Engineer: The target is a secreted protein from an unclassified Streptomyces, possibly just one domain of it: MGASPAQAAGENWKVYSTHFSPKGYDLPLRYGRHDNTAGHTTGFGAYHIDDRNHRLGVISWSDFKDDIDQVLDSPSTKCSKNGTKWECVSKLSSGVSQFGNMKVVYTHSDSGTPDGRPKGIITAFYLHDCGCLK

The binder is a nanobody, numbered sequentially along its chain: QVQLQESGGGLVQAGGSLRLSCAASGTTVSDNTVGWYRQAPGKEREFVAAIFPNGRTRYADSVKGRFTISRDNAKNTVYLQMNSLKPEDTAVYYCAVFPDPSSYSSQGPYWGQGTQVTVSS

The predicted pose of the binder on its target:
């Protein structure tokens, strides 16, 4: 047998919710992978978002997903590409407005995914007016 | 086994209307995100509309106000009502099902075979 299947990889790739990029391309939010104790760069998806407390302890998953869609669907959203990753930022007009802005980070890469869909949304988090992480 | 069958395409004059249907089997349309895409000759497939499990909808800017996506859960069918059609709407229209968390067995988006819409000027 070549490579042993990674038990965590199958679980990590399960889809939590479906979203679409600004141009309408498939962007699943996966359960993903927990961050390790060394830092947040090892995680992605819903587990990473919660490990980093990006929902701030008070924002429901329902509201958080709606804020993600607001960023991805808004015509005023500013997006930039860095390698295979996209970073989109928009001022929120509804939802948790006390922070004003959200960044969504995603990739269209399907390298290593088990289901023919992209890795999708890597992370999302609220920003201060300065564009700095809350 | 997921199967999607589009129907309702055809030839229509500009300003006219058509209603496309996407009948699904092997999956439940209300449990998944279902979308419509279109592809004109020589162009990349582009997003048209989607309906999410909770009933929320999303539209491409080029079709907002003219197209409406809906579903009939009893018939396991998703519809695209297309009004005020323009020649630039001419394309093959595809429906797609995007598996969501309620399904552990799905492998990717499932696509229908497509239905031709031709809008004459």
């Amino acid at each position: 047998m070549g490579a042993s299947p990674a038990q965590a990889a199958g679980e990590n790739w399960k889809v939590y919710s479906t979203h679409f990029s600004p141009k309408g391309y498939d962007l699943p939010l996966r359960y993903g992978r927990h961050d390790n104790t060394a830092g947040h760069t090892t995680g992605f998806g819903a587990y990473h978002i919660d490990d980093r407390n990006h929902r701030l302890g008070v924002i429901s998953w329902s509201d958080f997903k709606d804020d993600i869609d607001q960023v991805l669907d808004s015509p005023s959203t500013k997006c930039s590409k860095n390698g295979t990753k996209w970073e989109c930022v928009s001022k929120l007009s509804s939802g948790v407005s006390q922070f004003g802005n959200m960044k969504v980070v995603y990739t269209h890469s399907d390298s290593g995914t088990p289901d023919g869909r992209p890795k999708g949304i890597i992370t999302a988090f609220y920003l201060h007016d300065c564009g700095c992480l809350k | 086994q997921v199967q999607l069958q589009e129907s309702g395409g055809g030839l229509v004059q500009a300003g006219g209307s058509l209603r496309l249907s996407c009948a699904a089997s092997g999956t439940t349309v209300s449990d998944n995100t279902v979308g419509w895409y279109r592809q004109a000759p020589g162009k990349e497939r582009e997003f048209v509309a989607a309906i999410f499990p909770n009933g929320r909808t999303r539209y491409a800017d080029s079709v907002k106000g003219r197209f409406t996506i809906s579903r009939d859960n009893a018939k396991n069918t998703v519809y695209l009502q297309m009004n005020s059609l323009k020649p630039e709407d001419t394309a093959v229209y595809y429906c797609a099902v995007f598996p969501d968390p309620s399904s552990y067995s799905s492998q990717g988006p499932y696509w229908g075979q497509g239905t031709q819409v031709t809008v004459s000027s």

How does it sit?

Analyst: The structures and binding effects here are all computed, not measured. Binder T33, A50, F52, R58 and F98 gather around F20 on a target strand, while framework Y37 and F47 meet target G24. In CDR2, R56 and R58 form salt bridges with D69 and D73 on a target helix. CDR3 reaches target V15, T18, D115 and R117.

Engineer: Should F98L+P99V be considered a gain-of-binding mutant?

Analyst: No, predicted binding falls sharply, with no reliable pose. Binder F98 lies against target T18, F20, D26 and R117, and P99's backbone hydrogen-bonds to R117. Leucine may cover that patch less well, but both substitutions are suspects.

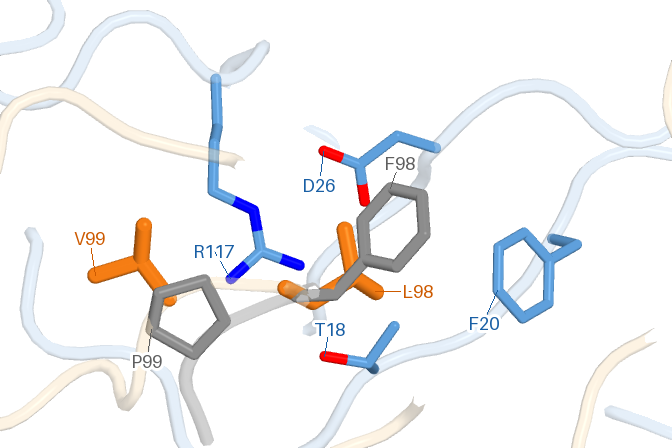
F98L+P99V overlaid on the earlier pose near target T18, F20, D26 and R117, with old side chains gray, new ones orange and target residues blue. Throughout, dashed lines are the polar contacts of just the one model drawn; the text goes by what most predictions agree on, which may be fewer bonds.

Engineer: Does A50M+R58I+Y104G impair binding?

Analyst: Yes, severely, in the prediction. Binder R58 hydrogen-bonds to the backbone of target F20, S21 and P22, besides pairing with D73. Isoleucine's side chain can do neither, and methionine may crowd F20 where A50 fits. Binder Y104 has no steady contact to lose.

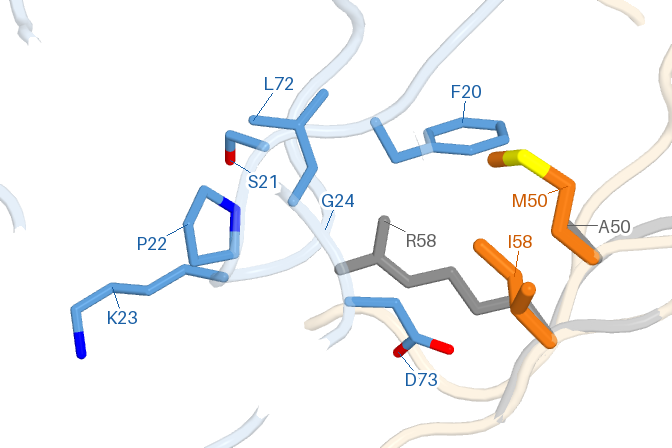
R58I+A50M overlaid on the earlier pose, near target F20 through G24 and D73.

Engineer: Would R58H+Y104Q mature affinity?

Analyst: No, predicted affinity erodes badly. Histidine is shorter than arginine and mostly uncharged, so it probably cannot bridge the target's backbone and D73. With no settled pose, Y104Q's share is unknown.

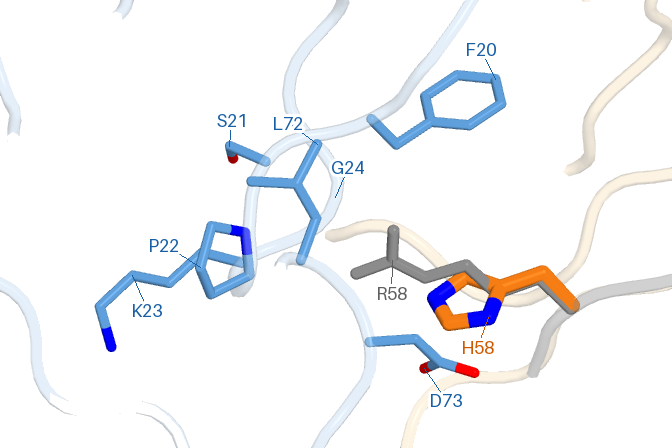
R58H overlaid on the earlier pose, near target F20 through G24 and D73.

Engineer: Would Y104R+G108Y compromise the binder's hold?

Analyst: Yes, the modelled hold is far weaker. Binder G108 makes a backbone hydrogen bond with target D115. Tyrosine could in principle keep that bond, so the contacts leave the loss unexplained.

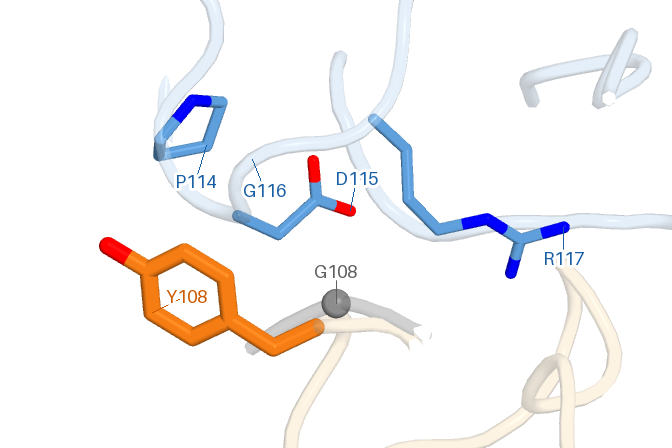
G108Y overlaid on the earlier pose, beside target P114 through R117.

Engineer: Would F98L+G108P leave binding unaffected?

Analyst: No, it is predicted to drop steeply, and the placement becomes uncertain. Binder position 98 again loses its aromatic ring, while proline at 108 removes the backbone NH and may reshape CDR3 beside target D115.

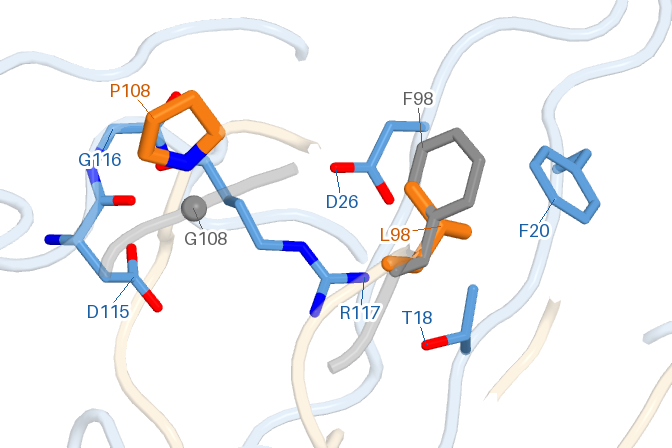
F98L+G108P overlaid on the earlier pose, near target F20, D26, D115 and R117.

Engineer: Does Y104A+S106G+P109R gain binding?

Analyst: No, it plainly loses predicted binding. Binder P109 rests on target R117, and S106 only grazes D115. Trading proline away and adding glycine might loosen CDR3, but there is no dependable pose to check.

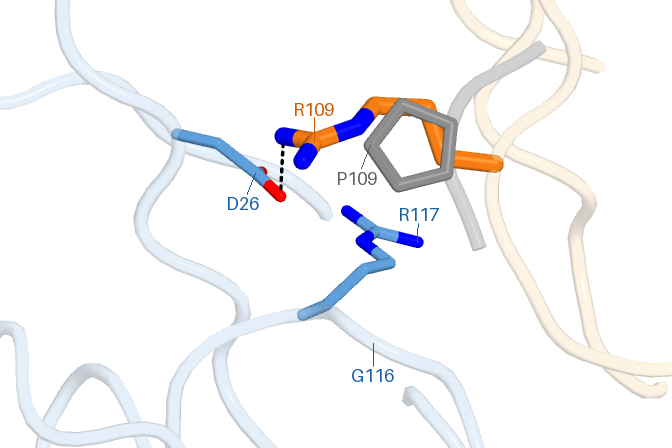
P109R with target D26, G116 and R117.

Engineer: Is binding impaired by F98M+Y104V?

Analyst: Yes, the predicted loss is large. Methionine is hydrophobic but lacks the flat face that binder F98 offers target F20 and R117. That suggests shape matters, although Y104V could contribute.

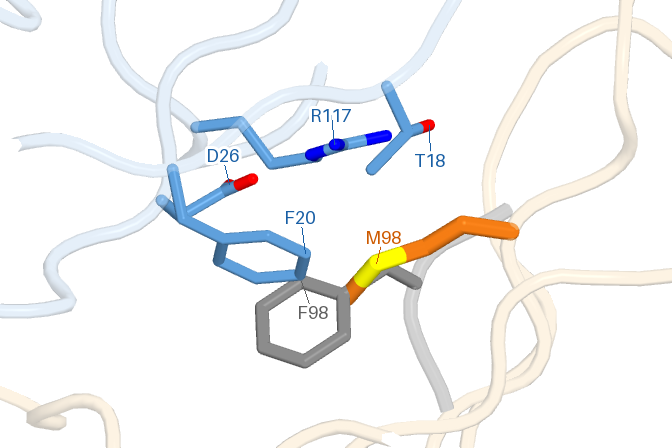
F98M with target T18, F20, D26 and R117.

Engineer: Is T33V+Q107F an affinity-maturing change?

Analyst: No, computed affinity falls a long way. Binder T33 touches target T18 and F20, and valine matches its size without the hydroxyl. Binder Q107 merely brushes target P114 and D115. These contacts offer no clear explanation.

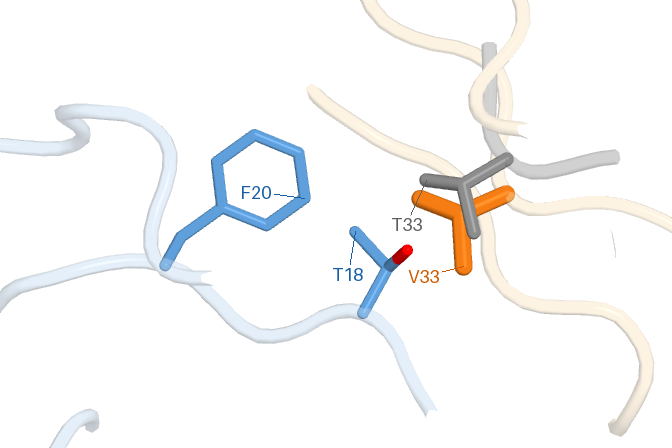
T33V with target T18 and F20.

Engineer: Is F52Y+P99L+Q107R likely to compromise the hold?

Analyst: Yes, the predicted hold is clearly weaker, with no trustworthy pose. Tyrosine keeps the ring that meets target F20, and leucine keeps a backbone able to bond with target R117, so the cause is unclear. The working design is still the starting one.

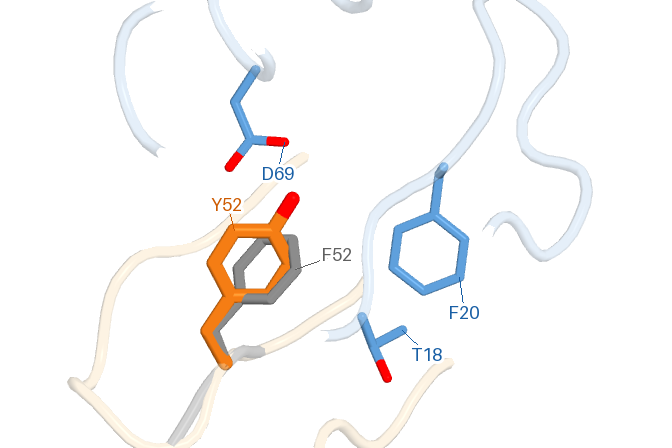
F52Y overlaid on the earlier pose, near target T18, F20 and D69.

Engineer: Is it true that F52Y+P101G+Y104A leaves binding unaffected?

Analyst: No, predicted binding rises greatly, and this becomes the working design. Binder P101 rested on target V15 and Y16; G101 instead makes a backbone hydrogen bond with V15, plausibly helped by glycine's flexibility and free NH. A104 now packs against target P114, where tyrosine had no steady partner, and binder D100 picks up target S17. Y52 stays on F20. No single substitution can claim the gain.

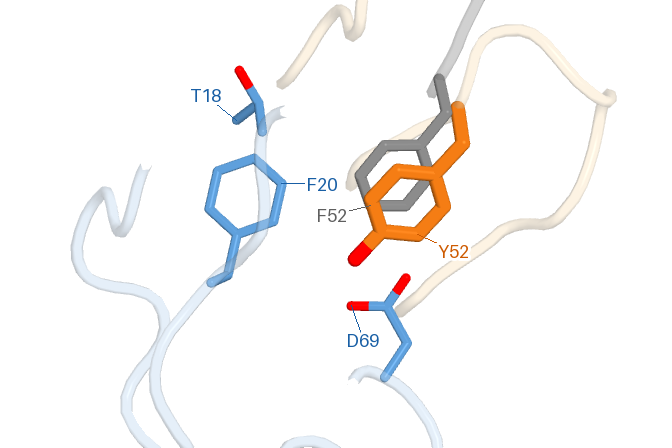
F52Y with target T18, F20 and D69.

Engineer: On that background, is N54L+R58P+S102G a gain-of-binding mutant?

Analyst: No, it suffers a large predicted loss. Leucine cannot keep binder N54's hydrogen bond to target D66, and proline cannot supply R58's polar network, either of which could explain the uncertain pose. Binder S102 only skims the target.

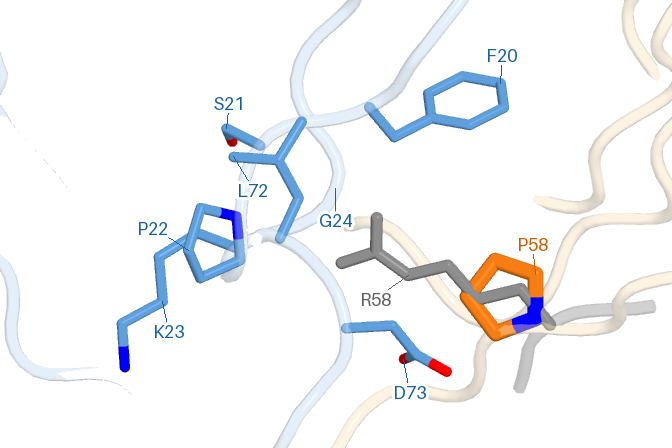
R58P with target F20 through G24 and D73.

Engineer: Does R56Q+F98R impair binding?

Analyst: Yes, heavily, as modelled. Binder R56 pairs with both D66 and D69 of the target in the working design, and neutral glutamine cannot form those salt bridges. Arginine at 98 replaces the ring and may also repel target R117.

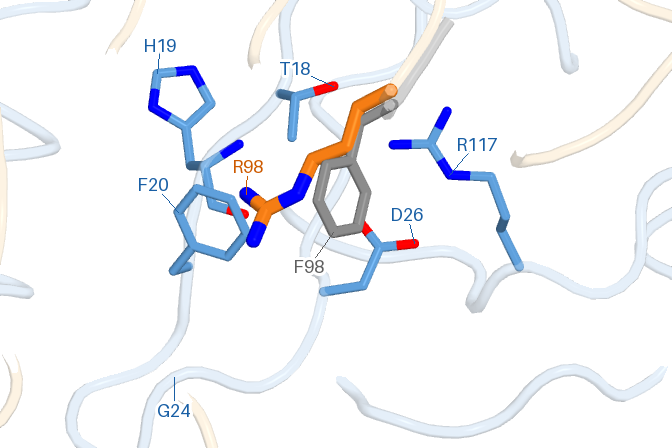
F98R overlaid on the earlier pose, near target T18, F20, D26 and R117.

Engineer: Would D100F+A104M count as affinity maturation?

Analyst: No, expected affinity erodes sharply, and no convincing pose remains. Binder D100 touches target S17 and hydrogen-bonds to T18, a polar setting that probably suits phenylalanine poorly. Methionine may also be too long for A104's place against target P114.

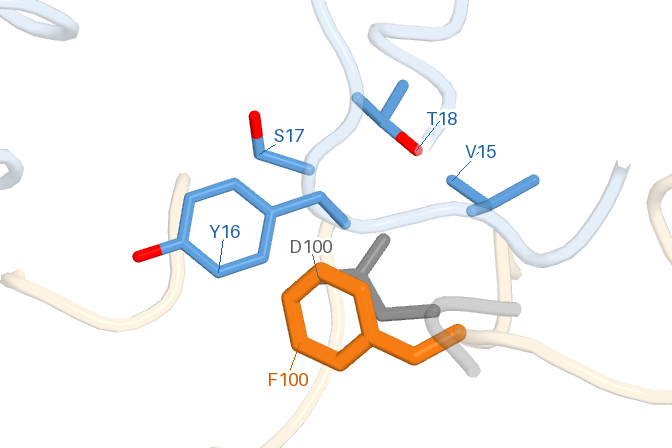
D100F overlaid on the earlier pose, beside target V15 through T18.

Engineer: Would Y52F+Q107R compromise the hold?

Analyst: Unlikely; the predicted hold plainly tightens, making this the working design. Restored F52 meets target F20 as tyrosine did, and R107, like glutamine, hardly reaches target D115. A positive charge near that aspartate might help, but the contacts do not account for the gain.

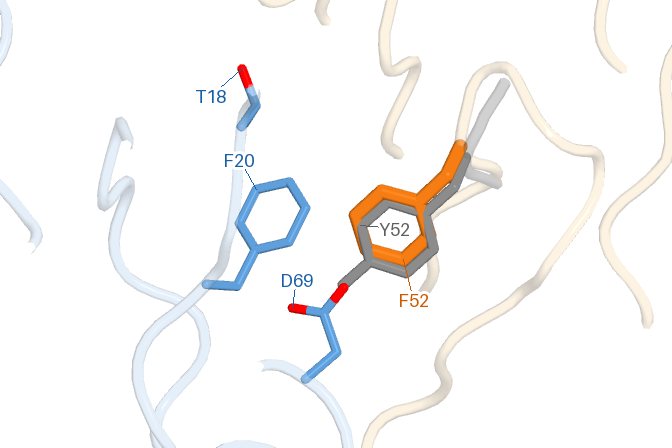
Y52F with target T18, F20 and D69.

Engineer: Would binding be unaffected by F52Y+P99L+P109R?

Analyst: Yes, it is essentially unchanged in the prediction, so the working design stays. Binder Y52 keeps target F20, and L99 keeps the backbone bond to target R117. Binder R109 still lies against R117, adding a salt bridge with target D26 and a hydrogen bond to G116's backbone. Those additions bring no net benefit in this combination.

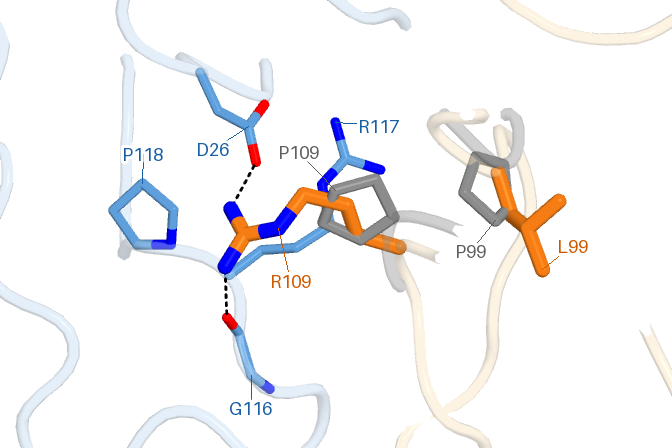
P109R+P99L with target D26, G116, R117 and P118.

Engineer: Should F52S+A104S+G108W be considered a gain-of-binding mutant?

Analyst: No, predicted binding is far weaker. Binder S52 loses target F20, and S104 loses target P114. Where G108 now only grazes the target, W108 packs against R117 and makes a backbone bond with D115, while binder R58 gains a bond to target L72's backbone. The lost nonpolar packing probably outweighs these additions.

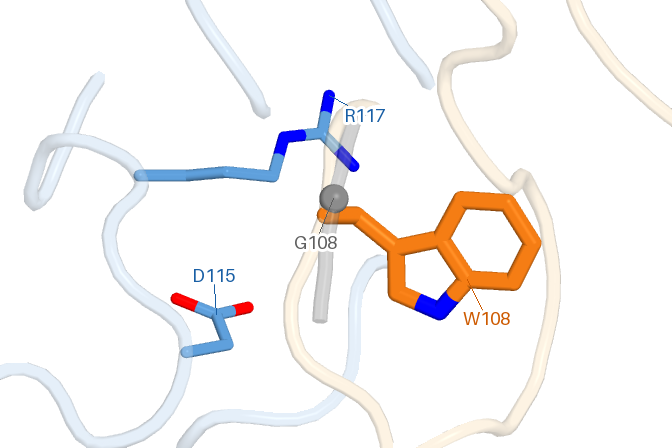
G108W with target D115 and R117.

Engineer: Which design comes out best overall?

Analyst: The one carrying P101G+Y104A+Q107R, with F52 restored. It has a confidently modelled interface and much stronger predicted binding than the start: QVQLQESGGGLVQAGGSLRLSCAASGTTVSDNTVGWYRQAPGKEREFVAAIFPNGRTRYADSVKGRFTISRDNAKNTVYLQMNSLKPEDTAVYYCAVFPDGSSASSRGPYWGQGTQVTVSS

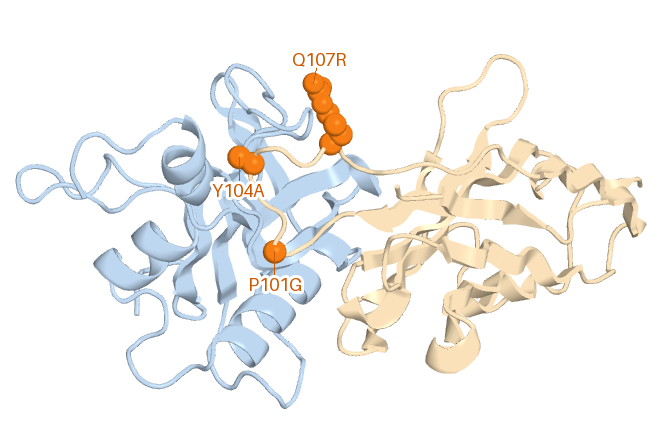
The final complex, with the target pale blue, the binder pale orange and side chains differing from the start as orange spheres.

Engineer: What does this target want from a binder?

Analyst: The predictions favor enclosing target F20 with aromatic rings at binder 52 and 98, alongside the small T33 and A50. They favor arginines at binder 56 and 58 for the acidic helix bearing D66, D69 and D73, with R58 also bonding to the target's backbone.

In CDR3, they favor D100 against target T18, glycine at 101 for backbone pairing with V15, and alanine at 104 against P114. Arginine at 107 belongs to the best combination, though its role is unclear, and positions 99 and 109 can tolerate change.

Avoid replacing F98 or R58, stripping the ring from 52, or giving up the polar contacts at 54, 56 and 100. Substitutions always came in groups, so each preference is an inference, and extra contacts alone do not guarantee better predicted binding.